The binder covers a surface of the N-terminal methionine acetyltransferase NatE made of a short helix, the loop that follows it, a neighboring strand and further loops. This surface offers nonpolar side chains, accessible backbone groups and several positive charges.

Target sequence: MTRATIELGNVTPHNIKQLKKLNSVVFPVYYNDKFYKDVLEAGELAKLAYYNDIVVGAVCCRIDTSEKSRRLYIMTLGCLYPYRRLGIGTMMVNHVLNYVERDGNFDSIFLHVQVNNEGAIDFYKKFGFEIVETKEHYYKRIEPADAHVLQKTLRSKEQRNGTHEENGKENKKAH

Starting minibinder, 66 residues: ETAEELIRRAESNLNEEERERFRRFVEFLRERGVDIKEFLEFLFSYPPFEQILKEMVKQGNFYNKQ

A model of the two together, with the target as the first chain:
């Protein structure tokens, strides 16, 4: 009878302690005070996920800018195990994808996952992420210590500035 | 309910291997100044806290720092 309500909400000084406890349960790494200060200033790049008004998940991102690229980094995205398979993770990823779509100026989205985290790898692959690198000894306090870099490519500057239509592949024999 | 009582309650849901991981996790949190009573009360406030606890100890090896 009662339908579950799943919603995203802002991170505030009133709920940041809940986020800290959640992250301690969900992720195998400790996040420091600077991380949480940045989260409080992140606006739409940090959201809590609620199941019937109970915090069960969160997503926290930052913008990673260099002279040649602008990328969105997913620092944390996760949900308490019993609340998985209810679409909450998908809602958080779709929030991120909608953000980058509205912005229009990101080259890619990327994140790290522990190499044995087959569930997370399979999850992100469904959204078009690929393993583009494996970093050895990325994690300091856990085994396995290696991390895959998962990346969803949105566009290159050459592709954005290249206005050649969909026929570009058909015309490669113009040599 | 004291932190020790909450720890024993958590451990009653775990096998021997899981209990060892849980104890190391508790030490890790204490080293960071985390109030164990508040943390465990947070976990137990979720109806499926047993599943949350088991998954946490299954994946949590971050307390094996070299």
């Amino acid at each position: 009878m009662t339908r579950a309500t799943i919603e995203l909400g802002n991170v505030t000084p009133h709920n940041i302690k809940q986020l800290k406890k959640l992250n301690s349960v969900v992720f195998p790494v400790y996040y420091n005070d600077k991380f949480y200060k940045d989260v409080l200033e992140a606006g739409e790049l940090a959201k809590l996920a609620y199941y019937n008004d109970i915090v069960v998940g969160a997503v926290c991102c930052r913008i990673d800018t260099s002279e040649k690229s602008r990328r969105l980094y997913i620092m944390t995205l996760g949900c308490l195990y019993p609340y998985r398979r209810l679409g909450i993770g998908t809602m958080m990823v779709n929030h991120v994808l909608n953000y980058v779509e509205r912005d229009g100026n990101f080259d890619s989205i990327f994140l790290h996952v522990q190499v044995n985290n087959e569930g997370a790898i399979d999850f992100y692959k469904k959204f078009g992420f690929e393993i583009v690198e494996t970093k050895e000894h990325y994690y300091k306090r856990i085994e396995p210590a290696d991390a895959h870099v998962l990346q969803k490519t949105l566009r290159s500057k050459e592709q954005r500035n290249g206005t050649h239509e969909e026929n570009g592949k058909e015309n490669k024999k113009a040599h | 309910e004291t932190a020790e009582e909450l720890i024993r309650r958590a451990e009653s849901n775990l096998n021997e291997e899981e209990r060892e991981r849980f104890r190391r996790f508790v030490e890790f949190l204490r080293e960071r100044g985390v109030d164990i009573k508040e943390f465990l009360e947070f976990l137990f406030s979720y109806p499926p806290f047993e599943q949350i606890l088991k998954e946490m100890v299954k994946q949590g090896n971050f307390y094996n720092k070299q």

All structures and binding changes described here come from computation, not from laboratory measurement. Each mutant is built on and compared with the template, meaning the best design so far. Substitutions always refer to the binder.

## Mutant 1: Y46S

Taken on its own, Y46S is predicted to disfavor binding strongly. In the template, Y46 reaches from a binder loop to lie against target I54, L80 and Y83, and it hydrogen-bonds to the backbone of target V55. With serine there, the binder cannot be placed reliably on the target. Serine keeps a hydroxyl, but it presumably lacks both the reach and the packing surface of the ring. The starting design remains the template.

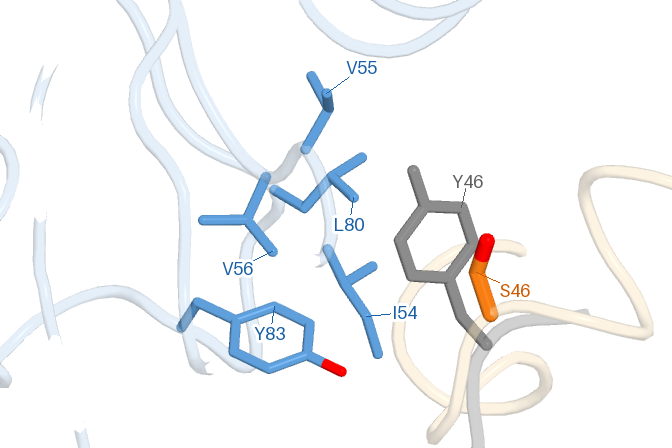
Y46S laid onto the template's pose, with the old side chain gray, the new one orange, and target I54, V55, L80 and Y83 blue. Throughout, dashed lines are the polar contacts of just the one model drawn; the discussion ignores those that don't recur across predictions.

## Mutant 2: E38D/P48L

As for E38D/P48L, the binder ends up with better predicted binding. In binder helix 3, E38 only grazes target K21, whereas the shorter D38 rests against it and forms a salt bridge. At binder loop position 48, leucine meets target P82 and Y83 just as proline does, while nearby binder Y46 loses contact with target Y83. The salt bridge is a plausible source of the gain, but the substitutions arrive together and neither can be credited alone. Both are carried forward.

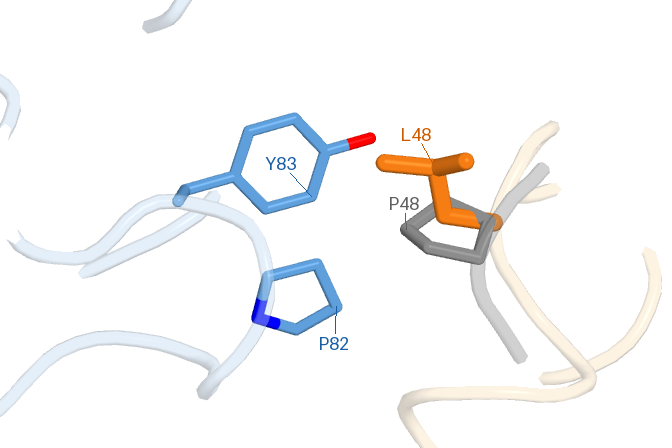
P48L beside target P82 and Y83.

## Mutant 3: F62Y

F62Y gives a better predicted binder. The binder's loop residue F62 lies against target P28 and I142. With the added hydroxyl, the binder shifts its pose, and Y62 only brushes target V25, V26 and F27. These sparse contacts do not explain the improvement, which may belong to the new pose as a whole. Y62 joins the template.

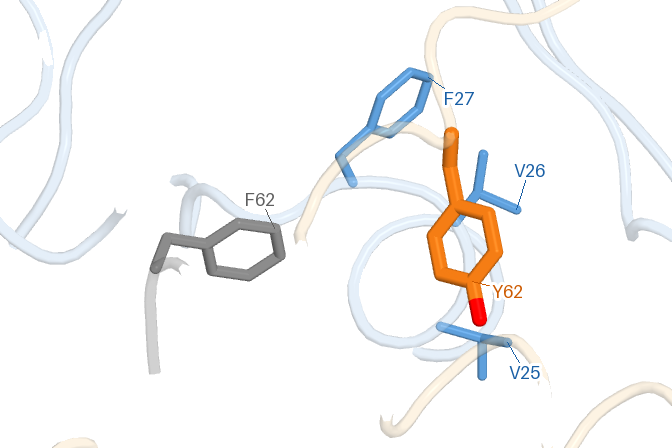
F62Y near target V25, V26 and F27, with the old binder laid onto the new pose.

## Mutant 4: F25R

The modeled complex suggests that F25R tightens binding relative to the template. F25, in binder helix 2, hardly reaches target S24. Arginine hydrogen-bonds to the backbone of that residue, and the pose shifts again. A long side chain tipped with hydrogen-bond donors probably suits this spot because it can engage backbone carbonyls, for which a phenyl ring has no comparable donor. R25 is kept.

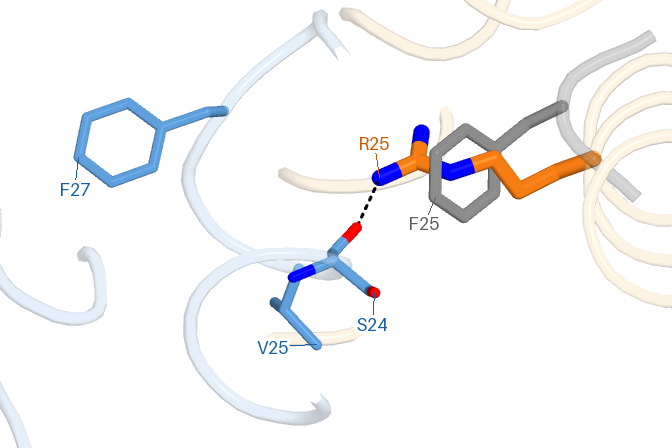
F25R with target S24, V25 and F27.

## Mutant 5: R32N

With R32N built into the binder, the target is expected to find it a tighter partner. R32, in binder helix 2, leans on target Y30. Asparagine preserves that contact and adds a hydrogen bond from its own backbone to Y30. Elsewhere, binder R25 gains hydrogen bonds to the backbone of target V25 and F27, and binder F28 comes against target R141. The smaller residue may let the whole helix settle more snugly. N32 passes into the template.

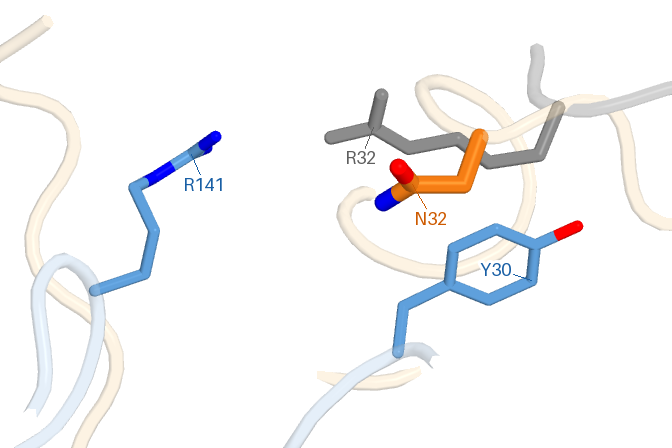
R32N with target Y30 and R141.

## Mutant 6: Y46W

By itself, Y46W appears to disfavor binding in the model. Tryptophan retains the hydrogen bond to the backbone of target V55 and the contact with target L80, but it trades target I54 for L22 and V25. Binder D38 also stops packing against target K21. The hydrogen bond alone therefore seems insufficient, and the larger ring may fit the site less well. The template keeps Y46.

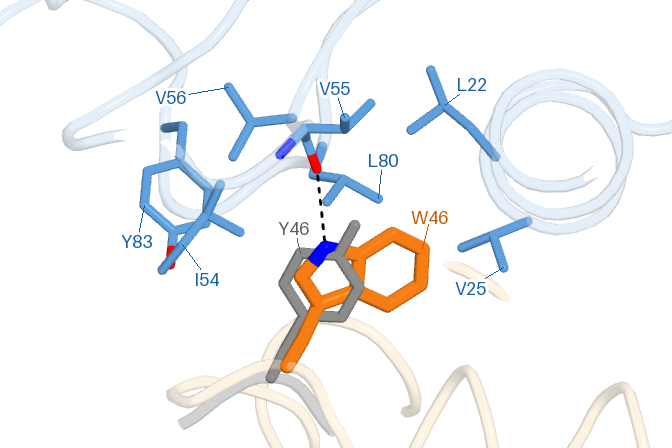
Y46W among target L22, V25, I54, V55 and L80.

## Mutant 7: I52T

With I52T, the binder is predicted to bind about as well as before. I52, in binder helix 4, sits against target L80 and P82, while the smaller, more polar threonine only skims target V25, Y81 and P82. Binder Q51 also loses target P82. In exchange, binder Y46 gains packing with target V55 and Y83, and the backbone of binder Q59 hydrogen-bonds to target Q114. These changes may offset one another. The substitution is not adopted.

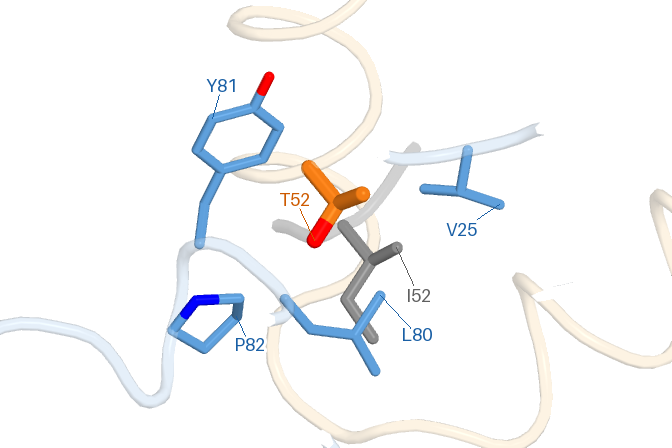
I52T near target V25, L80, Y81 and P82.

## Mutant 8: R25Q

R25Q makes a far worse predicted binder. The template's R25 hydrogen-bonds to the backbone of target S24, V25 and F27, where the target helix runs into a loop. Glutamine scarcely reaches S24. Other contacts disappear too: binder V34 with target Y30, binder F42 with target V25, and binder Y63 with target E143. Polarity alone seems inadequate here, and arginine's length and charged, donor-rich tip probably matter. R25 stays.

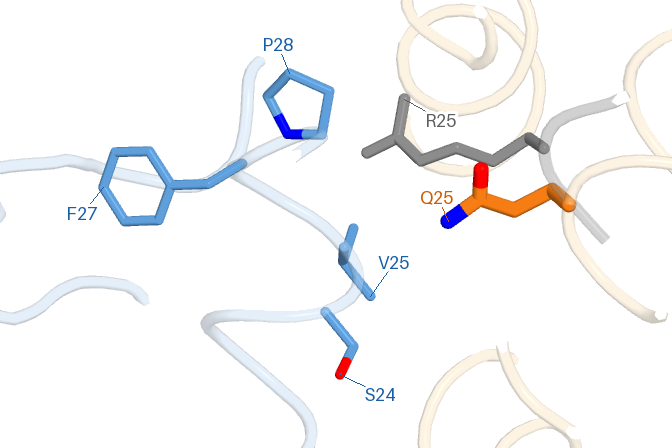
R25Q with target S24, V25, F27 and P28.

## Mutant 9: Y46F

The modeled complex suggests that Y46F loosens binding compared with the template. Phenylalanine still lies against target I54 and L80, but without the hydroxyl it cannot bond to the backbone of target V55. Binder Y63 also loses contact with target E143. This mutant complements Y46W: here the ring's packing survives and the hydrogen bond goes, which implies that the bond makes its own contribution. The template is unchanged.

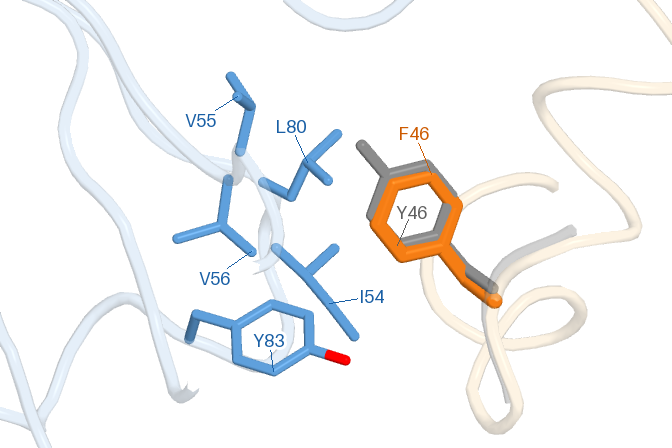
Y46F with target I54, V55, L80 and Y83.

## Mutant 10: Y46I

If Y46I is introduced, the target is expected to find the binder a looser partner. Isoleucine touches target L80 and Y83 but gives up target I54 and the hydrogen bond to V55. Binder P47 takes over the I54 contact and bonds through its backbone to target Y83. Farther away, binder R25 loses its bond to target F27, while binder F28 and F42 lose target R141 and V25, respectively. A merely hydrophobic side chain apparently cannot replace tyrosine, which is retained.

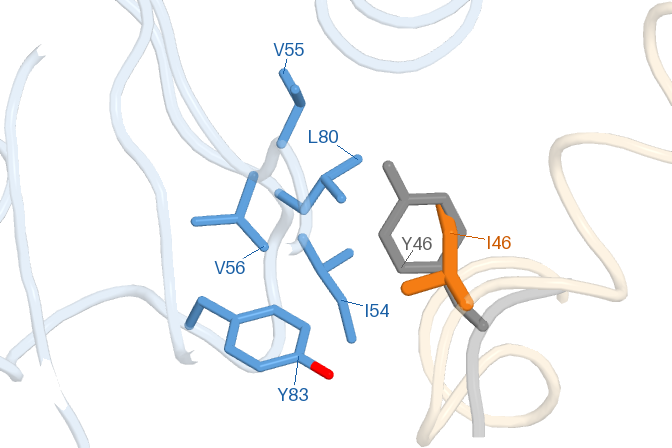
Y46I beside target I54, V55, L80 and Y83.

## Mutant 11: D38W

On its own, D38W is computed to disfavor binding by a large margin. Tryptophan still rests against target K21, but its neutral ring cannot form aspartate's salt bridge. Binder V34 also parts from target Y30. The likely lesson is that charge pairing matters at this position, although the added bulk may also do harm. D38 remains in the template.

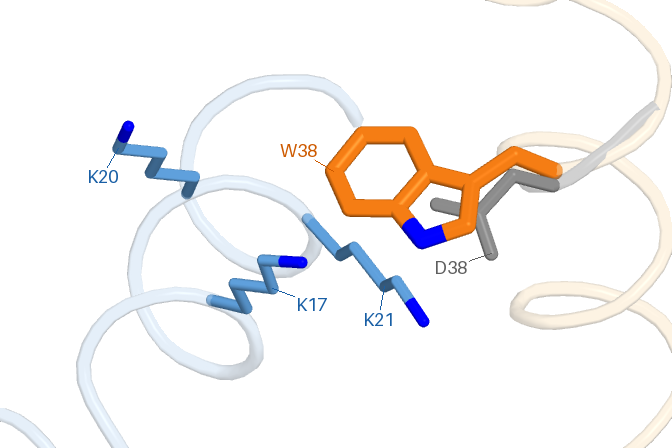
D38W with target K17, K20 and K21.

## Mutant 12: F28V/F39S

As for F28V/F39S, predicted binding ends up far worse. F28, in binder helix 2, lies against target V29, Y30 and R141, and F39, in binder helix 3, covers target S24 and V25. Neither smaller replacement keeps a consistent contact with the target, although binder L43 now reaches target V25. Removing the rings probably leaves the interface underfilled, but the cost cannot be divided between them. Both phenylalanines stay.

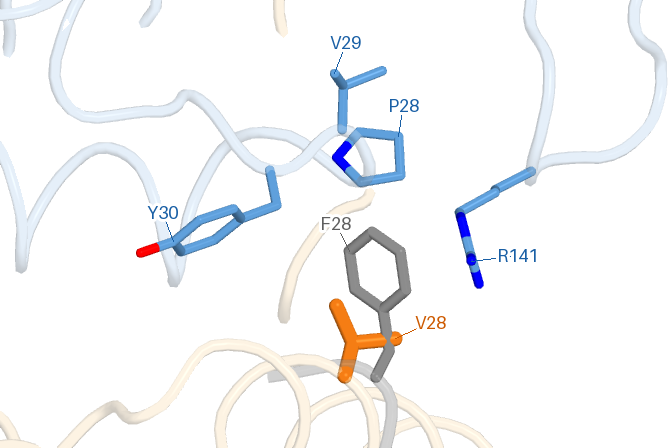
F28V with target P28, V29, Y30 and R141.

## Mutant 13: I52H/Y63N

I52H/Y63N yields a much worse predicted binder. Histidine keeps isoleucine's contacts with target L80 and P82. The template's loop residue Y63 pairs backbone to backbone with target R141 and lies against target R141 and E143. In the mutant the pose changes, and N63 instead hydrogen-bonds to target Y124 and the backbone of target I74 and L77, while touching L111 and Y124.

Binder Q59, Y62 and N64 also gain contacts, but binder D38 loses its packing against target K21. New contacts thus need not mean a better interface. Either substitution, or both, could be responsible, and neither is carried forward.

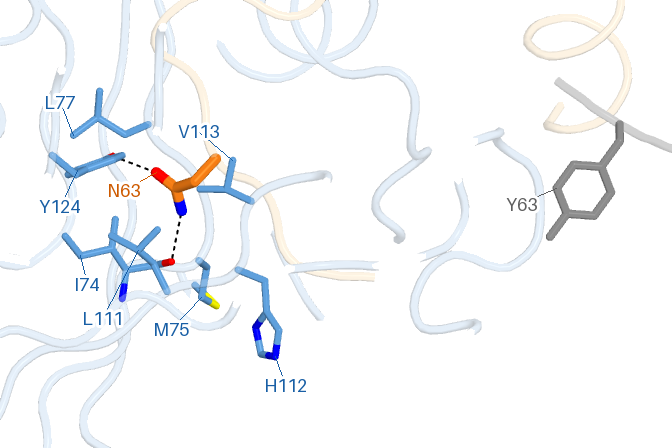
Y63N near target I74, L77, L111 and Y124, with the old binder laid onto the new pose.

## Mutant 14: F42R

Modeling suggests that F42R greatly loosens binding relative to the template. F42, in binder helix 3, nestles against K21, L22 and V25 of the target helix. With arginine, no dependable binding arrangement emerges, so its contacts cannot be interpreted. A positive charge is plausibly unwelcome on a largely nonpolar patch next to a lysine. F42 is retained.

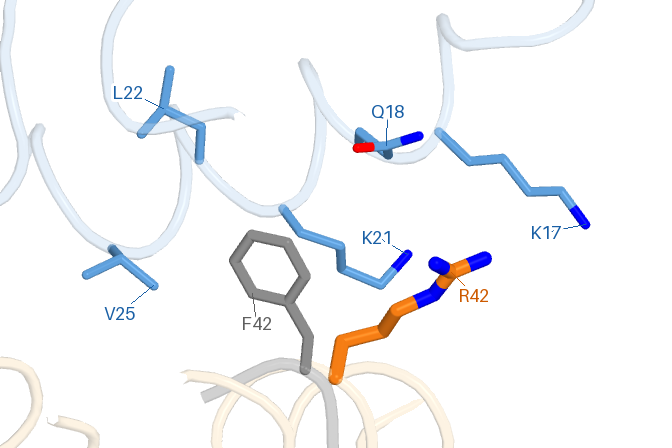
F42R with target Q18, K21, L22 and V25.

## Mutant 15: M56V

With M56V in place, the target is expected to find the binder an essentially unchanged partner. Methionine and valine both contact target V25 from binder helix 4. Binder R25 moves a hydrogen bond from the backbone of target V25 to that of P28, which it also touches. Binder F39 gains target K21, while binder F42 loses target V25. The position seems to tolerate either nonpolar side chain, and the template keeps M56.

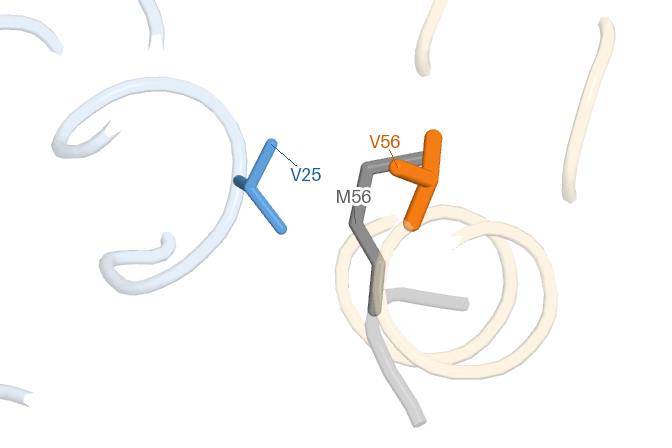
M56V beside target V25.

## The resulting design and its interface

The best design of the series is mutant 5, which carries F25R/R32N/E38D/P48L/F62Y. Its predicted binding is far better than that of the starting design, and its interface is modeled with confidence.

Final sequence: ETAEELIRRAESNLNEEERERFRRRVEFLRENGVDIKDFLEFLFSYPLFEQILKEMVKQGNYYNKQ

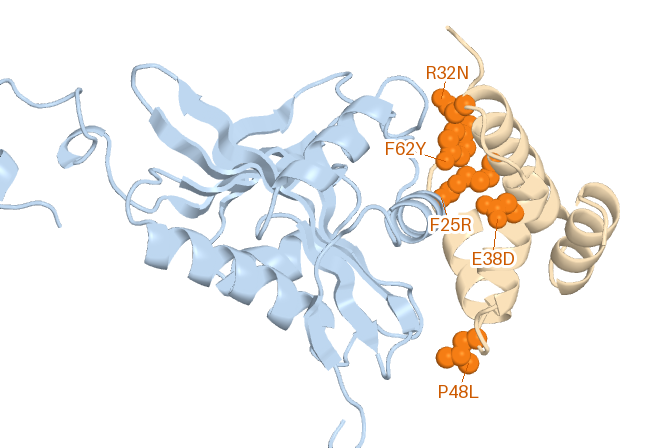
The whole final complex, with the target pale blue, the binder pale orange, and side chains that differ from the start as orange spheres.

The predictions favor aromatic packing supported by well-placed polar groups. At binder position 46, tyrosine outperforms every alternative tried, probably because it combines packing against target I54 and L80 with a hydrogen bond to the V55 backbone. Binder F42 suits the nonpolar face of the target helix, and binder F28 and F39, tested only together, cover that helix and its adjoining loop.

Around these rings, the predictions favor arginine at binder position 25 to engage the target backbone, asparagine at 32 beside target Y30, and aspartate at 38 opposite target K21, the last adopted together with leucine at 48. Tyrosine is preferred at binder position 62, and in the final model it bonds to the backbone of target P28 and lies against target P28 and I142. Binder positions 52 and 56 tolerate threonine and valine, respectively. The changes to avoid are replacing Y46, shortening R25 to glutamine, exchanging D38 for a bulky neutral ring, putting a positive charge at 42, shrinking F28 and F39 together, and combining I52H with Y63N.